# Side-chain changes in a nanobody designed against a nuclear transport factor 2 family protein

The target, a nuclear transport factor 2 family protein: MTKAEAYVDAWRLGYKGDFFLVDQIYHVDYKSFDYRTGIEANLEDDKVITSTLNAVMTIGHFQIIYESEEFLCIECFVKRNYTEISGSEPDYAVRITAVHYQDGKIIAQKTSTNPLDFDPSEYFEWNWEDYE

The starting nanobody, numbered sequentially along its chain: QVQLVESGGGSVQAGGSLRLSCAASGSGFVIETMGWYRQAPGKQRELVAAISDDGSTNYADFVKGRFTISRDNAKNTVYLQMNSLKPEDTAVYYCKAEVIFYLGFGPPYDYWGQGTQVTVSS

Structure prediction before any mutation:
């Protein structure tokens, strides 16, 4: 199983509230950083935020940009879910995460999220419903 | 996971004072703007006061000079000091927070409290 496969398998369950596989892949000293907010977080914070965002966002398809022994760069597509009709279209973005490994475990992640002017599921021919 | 809890409502005679509080609980977010809205029976919900993370304030014309909004960023808490209360101030007062999430994107998400009743008798 590749690092990318393990990461995606873990977080697909994690986005559904099952963090068993997530707990297996992270180093005890792990920290994450989000460039948009400047927040540094630990794994427990990530779990809480994942559960919170699942109510207001859909995490779509993952794509592996690069993988090596100590590094993974992965992207995923995300969609905001609006509960009120405002006349605005749903917002889309791509999230790019740089993942660093130490001793076969994830020790650090840094994340950048960039808005998209188009629905990536239509462009790449997949469905948001498969991830909802 | 973001919850807003209002307190400080109640009944008071005209000319009296009340202090409303609203605390946002949870983690993994920052709050851009917090504020208070009110809704009297048969009326639309209306802005009372709002305060941004930099301390900038905005007051509705009808409450100017009587109410003061303030904010404690460390506690994610907003306060509304209401002085010289009038019977026409009787309403349910709602806290609102505009929330920016870690790993989120786009404009802030709006969160609302469930409301606290303020009743001002003549």
């Amino acid at each position: 199983m590749t690092k990318a496969e393990a990461y995606v398998d873990a977080w697909r369950l994690g986005y559904k509230g099952d963090f068993f596989l997530v707990d297996q892949i992270y180093h005890v000293d792990y920290k994450s950083f989000d460039y948009r907010t400047g927040i540094e977080a630990n794994l427990e914070d990530d779990k809480v935020i994942t559960s919170t965002l699942n109510a207001v966002m859909t995490i779509g398809h993952f794509q592996i940009i690069y993988e090596s022994e100590e590094f993974l760069c992965i992207e995923c597509f995300v969609k905001r879910n609006y509960t009120e009709i405002s006349g605005s279209e749903p917002d889309y973005a791509v999230r790019i995460t740089a993942v660093h490994y130490q001793d076969g475990k994830i020790i650090a992640q840094k994340t950048s999220t960039n808005p998209l002017d188009f629905d990536p599921s239509e462009y790449f021919e997949w469905n948001w419903e498969d991830y909802e | 996971q973001v919850q807003l809890v209002e307190s400080g409502g109640g009944s008071v005679q005209a000319g009296g004072s009340l202090r409303l509080s609203c605390a946002a609980s949870g983690s993994g977010f920052v709050i851009e703007t917090m504020g208070w809205y009110r809704q009297a029976p048969g009326k639309q919900r209306e802005l009372v006061a709002a305060i941004s993370d930099d301390g900038s304030t905005n007051y509705a014309d009808f409450v100017k000079g009587r109410f003061t909004i303030s904010r404690d960023n460390a506690k994610n808490t907003v306060y509304l000091q209401m002085n010289s209360l009038k019977p026409e101030d009787t309403a349910v007062y709602y806290c609102k927070a505009e929330v920016i999430f870690y790993l989120g994107f786009g404009p802030p998400y709006d969160y609302w409290g469930q409301g606290t009743q303020v009743t001002v008798s003549s």

The structures were modeled, not measured, so every effect on binding is a prediction.

## 1. p.Gly104Ser

Gly104, in the binder's CDR3 loop, made a backbone hydrogen bond to target Arg36. Serine here was predicted to strengthen binding, and this mutant became the incumbent.

Ser104 kept that bond and added a side-chain hydrogen bond to the same arginine, while binder Val30 and Ile100 gained contact with target Thr37 and Arg36, respectively. The small hydroxyl probably secured this target loop without crowding it.

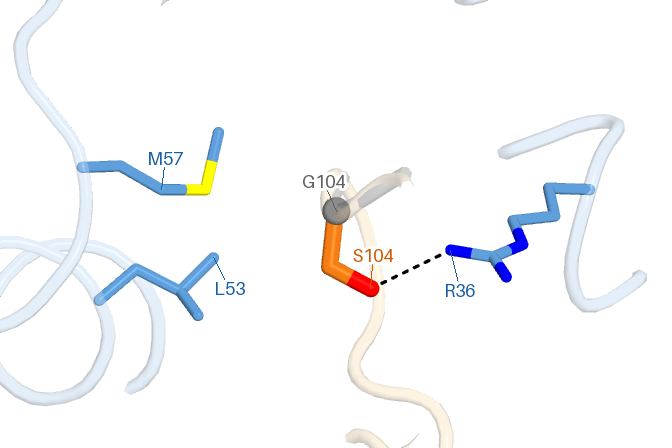
The p.Gly104Ser change near Arg36, Leu53 and Met57, with the old side chain gray, the new one orange and target residues blue. Here and below, any dashes link polar atoms that lie close in one sampled model; only those that persist from model to model count as bonds in the text.

## 2. p.Ser104Asn

Asparagine replaced the serine that held target Arg36 through both backbone and side chain. Predicted binding was much weaker.

The mutant could not be placed reliably on the target. Asparagine can also form hydrogen bonds, so its greater bulk was the likelier problem.

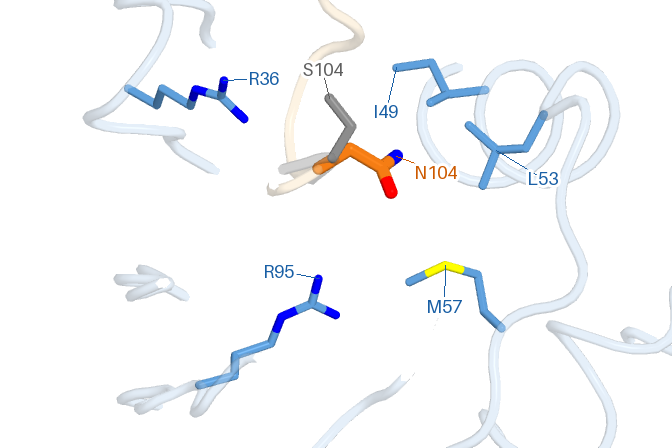
The p.Ser104Asn change, with target Arg36, Leu53, Met57 and Arg95.

## 3. p.Leu103Glu

Leu103 of CDR3 lay against target Thr111, and its backbone hydrogen-bonded to target Arg95. Glutamate was predicted to be very harmful.

No trustworthy complex emerged. Despite the neighboring arginine, a carboxylate may have been repelled by target Asp34 and Asp46.

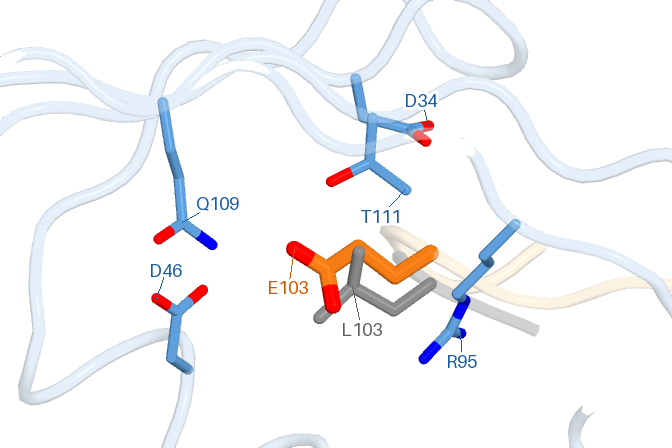
The p.Leu103Glu change among target Asp34, Asp46, Arg95 and Thr111.

## 4. p.Tyr109Asn

Further along CDR3, Tyr109 rested against target Leu53, Val56 and Arg80. The asparagine mutant ranked lower than the incumbent.

Asn109 made no lasting contact. Binder Phe101 also lost target Thr52 and Leu53, and binder Pro107 lost its backbone bond to Arg80, although binder Ile100 and Leu103 gained contacts. This wider shift may have mattered more than the missing ring.

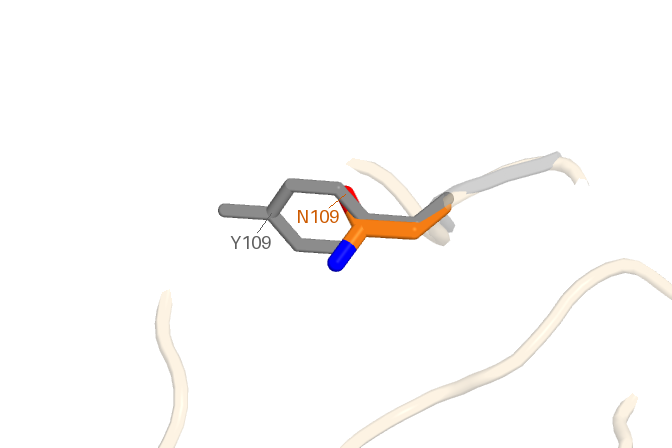
The p.Tyr109Asn change, with the old binder laid onto the new pose and no target residue near enough to draw.

## 5. p.Phe101Ser

The ring of CDR3 Phe101 covered target Ile49, Thr52 and Leu53. Changing it to serine was predicted to weaken binding greatly.

Modeling gave no dependable binding mode. A short polar side chain presumably left this largely hydrophobic patch uncovered.

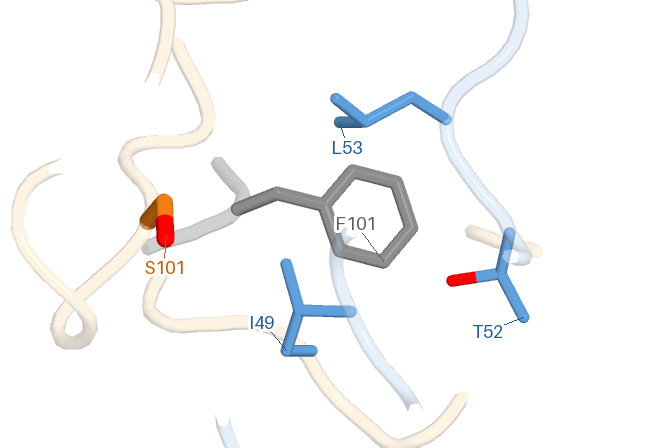
The p.Phe101Ser change beside target Ile49, Thr52 and Leu53.

## 6. p.Phe101Ile

Isoleucine took the place of the same ring against target Ile49, Thr52 and Leu53. This mutant ranked far lower than the incumbent.

Its placement was also uncertain. Hydrophobicity alone seemed insufficient, perhaps because a shorter, β-branched side chain lacked the ring's reach and flat face.

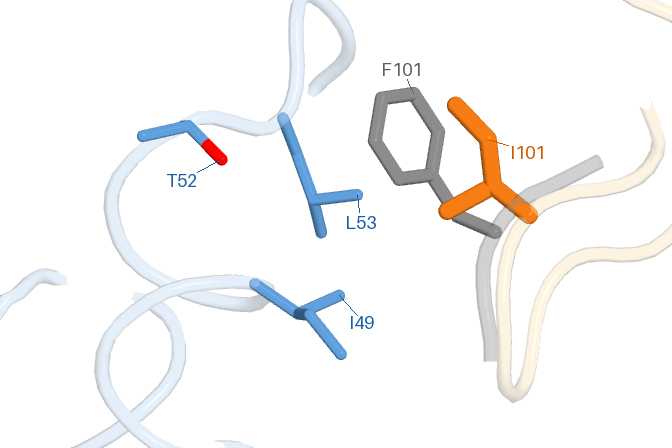
The p.Phe101Ile change, with target Ile49, Thr52 and Leu53.

## 7. p.Phe105Ala

Phe105 of CDR3 occupied a broad site formed by target Met57, Val78, Lys79, Arg80, Asp91, Tyr92, Ala93 and Thr113, with a backbone hydrogen bond to Arg80. With alanine, predicted binding was far weaker.

No credible arrangement of the complex was found. A methyl group could fill little of that site, suggesting that the ring had served as an anchor.

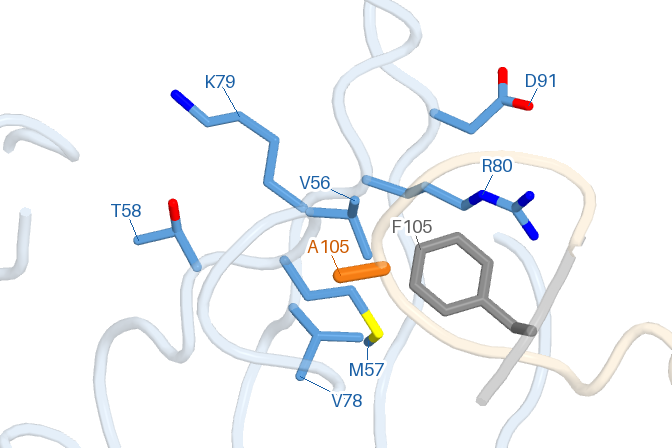
The p.Phe105Ala mutant laid onto the earlier design's pose, near target Met57, Val78, Arg80 and Asp91.

## 8. p.Gly28Leu

In the binder's CDR1, Gly28 only grazed target Ile39 and Ile49. Leucine was predicted to be helpful, and this mutant, carrying Ser104 as well, became the incumbent.

Leu28 settled against Asp45, Val48 and Ile49 on a target helix, probably burying nonpolar surface that glycine could not cover. Binder Ile100 and Leu103 gained contact with target Thr37 and Asp34, respectively, while binder Pro107 lost Tyr82.

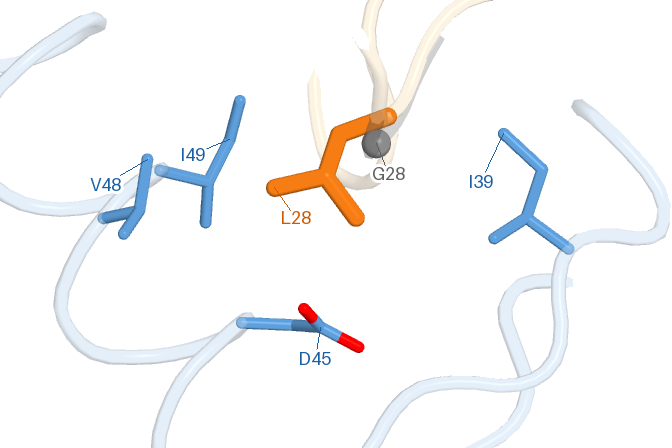
The p.Gly28Leu change near target Ile39, Asp45, Val48 and Ile49.

## 9. p.Phe29Trp

Neighboring Phe29 of CDR1 made only glancing contact with target Ile39. Tryptophan left predicted binding about the same and was not kept.

The larger ring likewise just brushed Ile39, so its extra surface apparently went unused.

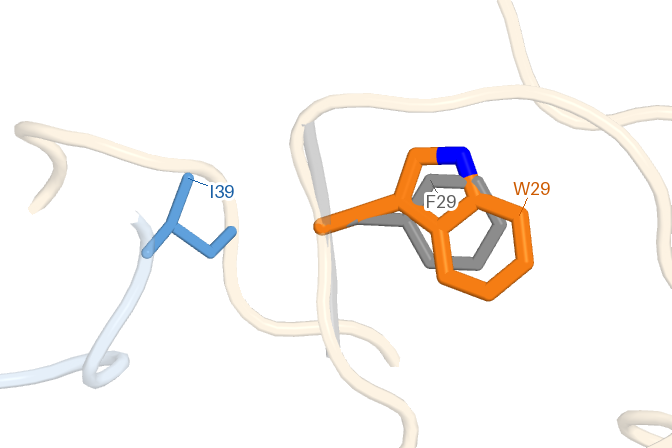
The p.Phe29Trp change beside target Ile39.

## 10. p.Leu28Tyr

Tyrosine replaced the CDR1 leucine lying against target Asp45, Val48 and Ile49. The change was predicted to weaken binding sharply.

Tyr28 retained those neighbors and even hydrogen-bonded to Asp45, but binder Val30 lost target Ile39 and binder Ile100 lost Thr37. The bulkier ring may have displaced nearby parts of the binder, costing more than the bond returned.

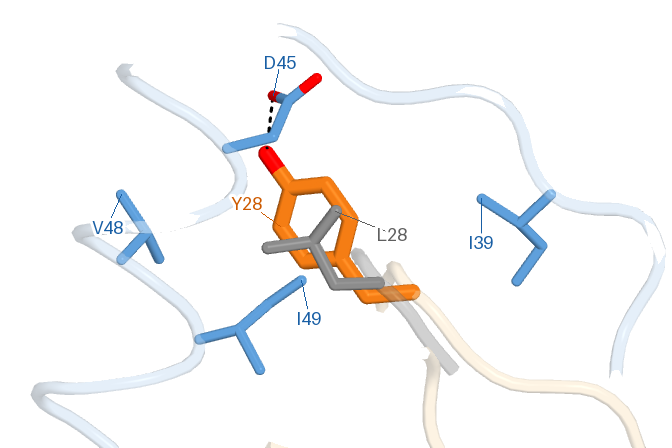
The p.Leu28Tyr change, with target Ile39, Asp45, Val48 and Ile49.

## 11. p.Leu103Asn

In the incumbent, Leu103 touched target Asp34 and Thr111 and made backbone hydrogen bonds to Asp34 and Arg95. Asparagine was predicted to be harmless but no better, so leucine stayed.

Asn103 gave up the packing and preserved the backbone bonds. Tolerance of this neutral amide suggested that glutamate had suffered from its charge or length rather than from the loss of leucine.

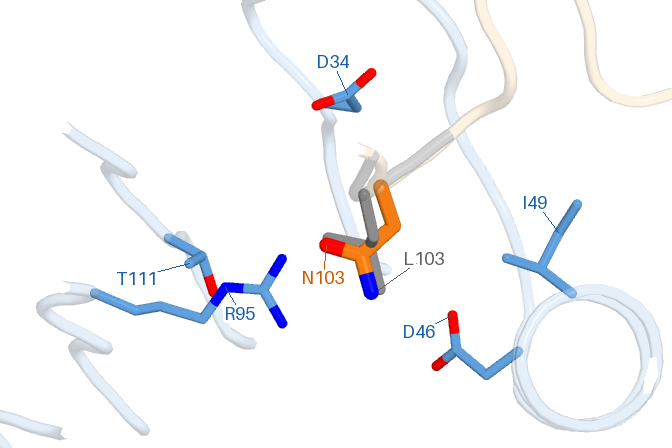
The p.Leu103Asn change among target Asp34, Asp46, Arg95 and Thr111.

## 12. p.Phe105Trp

Tryptophan replaced Phe105 in the broad site between target Met57, Arg80 and the strand carrying Asp91 to Ala93. Predicted binding was stronger, and the mutant became the incumbent, adding Trp105 to Leu28 and Ser104.

Trp105 kept most of the old contacts, losing target Lys79 but reaching Pro115. It also formed hydrogen bonds to Asp91 and the backbone of Tyr92. The indole probably filled the site more fully while supplying a hydrogen-bond donor that phenylalanine lacked.

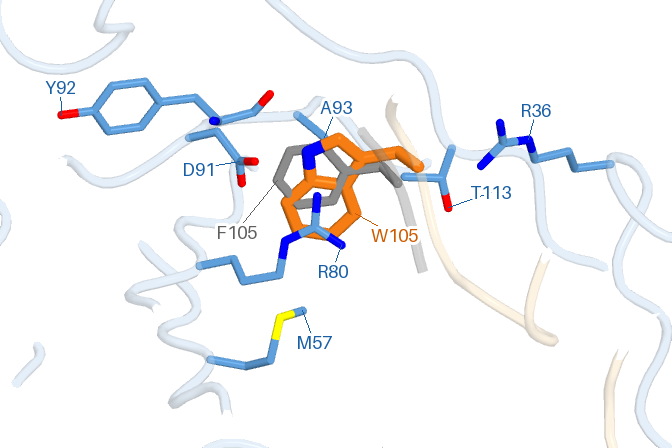
The p.Phe105Trp change, with target Met57, Arg80, Asp91, Tyr92, Ala93 and Thr113.

## 13. p.Gly106Asn

Gly106 of CDR3 made a backbone hydrogen bond to target Arg36. Asparagine was predicted to be strongly harmful.

Asn106 kept that bond and added one to target Arg80, but binder Trp105 lost its own backbone bond to Arg80. Binder Phe101 and Tyr102 also lost packing with target Ile49 and Asp46, respectively. The loop may have needed glycine's small size or backbone freedom to seat these residues.

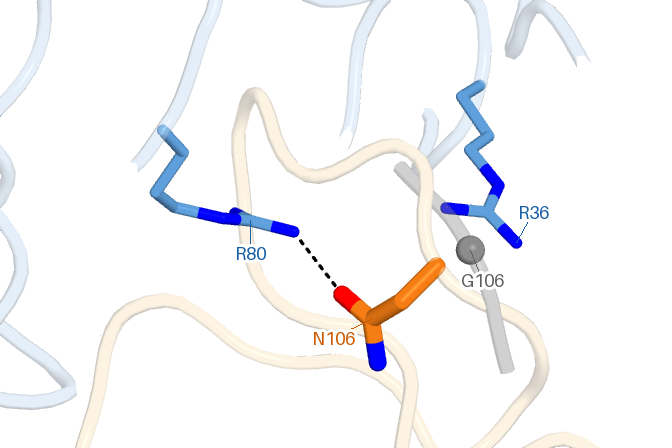
The p.Gly106Asn change near target Arg36 and Arg80.

## 14. p.Tyr109Glu

Binder Tyr109 now touched target Leu53 and hydrogen-bonded to Arg80 and Tyr82. The glutamate mutant ranked about level with the incumbent and was not carried forward.

Glu109 found no persistent partner, so the tyrosine's contacts appeared dispensable here. Unlike asparagine, glutamate cost no contacts elsewhere, although it was tested in a different incumbent, and its own contacts did not explain the difference.

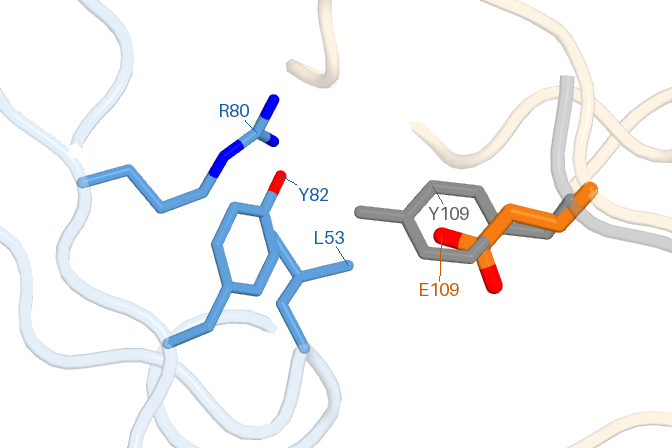
The p.Tyr109Glu change, with target Leu53, Arg80 and Tyr82.

## 15. p.Tyr102Phe

Tyr102 of CDR3 sat among target Asp34, Ile39, Ala41, Asp46 and Ile49, hydrogen-bonding to Ser32 and Asp46. Removing its hydroxyl was predicted to have little effect on binding, and tyrosine was retained.

Phe102 preserved the packing without the hydrogen bonds. Those bonds may have done little more than repay the cost of taking the hydroxyl out of water.

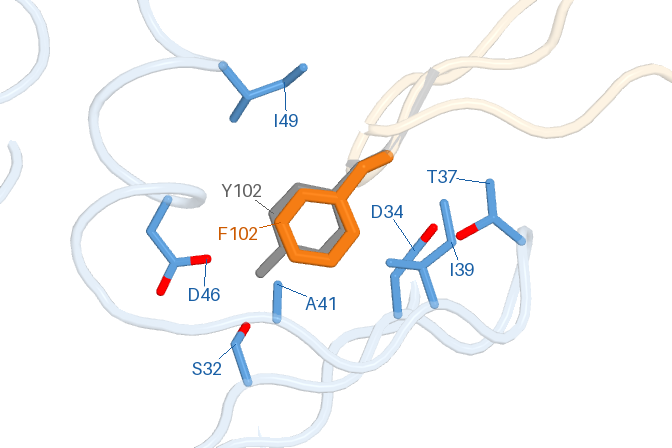
The p.Tyr102Phe change among target Ser32, Asp34, Ile39, Ala41, Asp46 and Ile49.

## 16. p.Phe101Asn

Asparagine replaced binder Phe101, which still covered target Ile49, Thr52 and Leu53. Predicted binding became much weaker.

Asn101 left that patch and only skimmed target Thr37. Binder Leu28 lost Val48, Tyr102 lost packing with Asp46, and Trp105 lost its bond to the Tyr92 backbone. Alongside the serine and isoleucine results, this suggested that the ring helped position both binder loops.

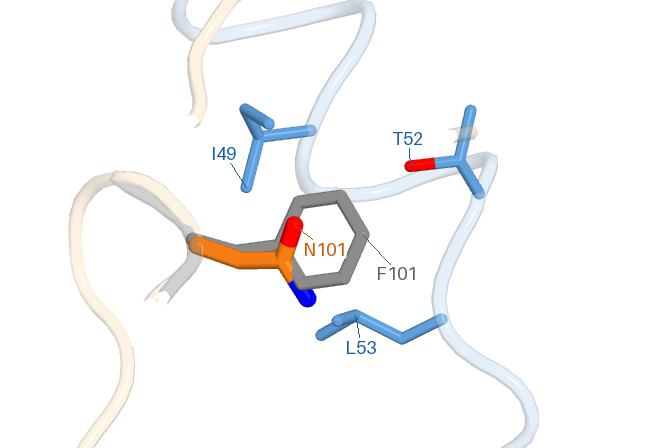
The p.Phe101Asn change beside target Ile49, Thr52 and Leu53.

## The best design and what the predictions favored

The best design combined p.Gly28Leu, p.Gly104Ser and p.Phe105Trp. It ranked far higher than the starting nanobody, with a confidently modeled interface.

Its sequence: QVQLVESGGGSVQAGGSLRLSCAASGSLFVIETMGWYRQAPGKQRELVAAISDDGSTNYADFVKGRFTISRDNAKNTVYLQMNSLKPEDTAVYYCKAEVIFYLSWGPPYDYWGQGTQVTVSS

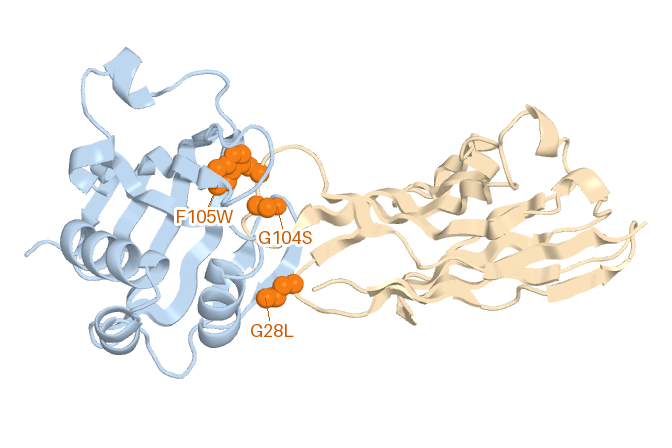
The final complex, with the target pale blue, the binder pale orange and side chains that differ from the start as orange spheres.

The predictions favored an interface carried by CDR3 residues 101 to 106 and supported by CDR1. They called for phenylalanine at binder position 101, over target Ile49, Thr52 and Leu53, and a large aromatic at 105, preferably tryptophan with its bonds to target Asp91 and Tyr92. Beside target Arg36 they preferred small residues, serine at 104 and glycine at 106. Against the target helix at Val48 and Ile49, they favored the moderate hydrophobic bulk of leucine at 28.

There was more latitude at binder position 102 (tyrosine or phenylalanine), 103 (leucine or asparagine), 29 (phenylalanine or tryptophan) and 109 (tyrosine or glutamate, though not asparagine). The predictions argued against removing the rings at 101 and 105, placing glutamate at 103, or introducing asparagine at 104 or 106 and tyrosine at 28. An added hydrogen bond did not compensate when neighboring contacts were lost.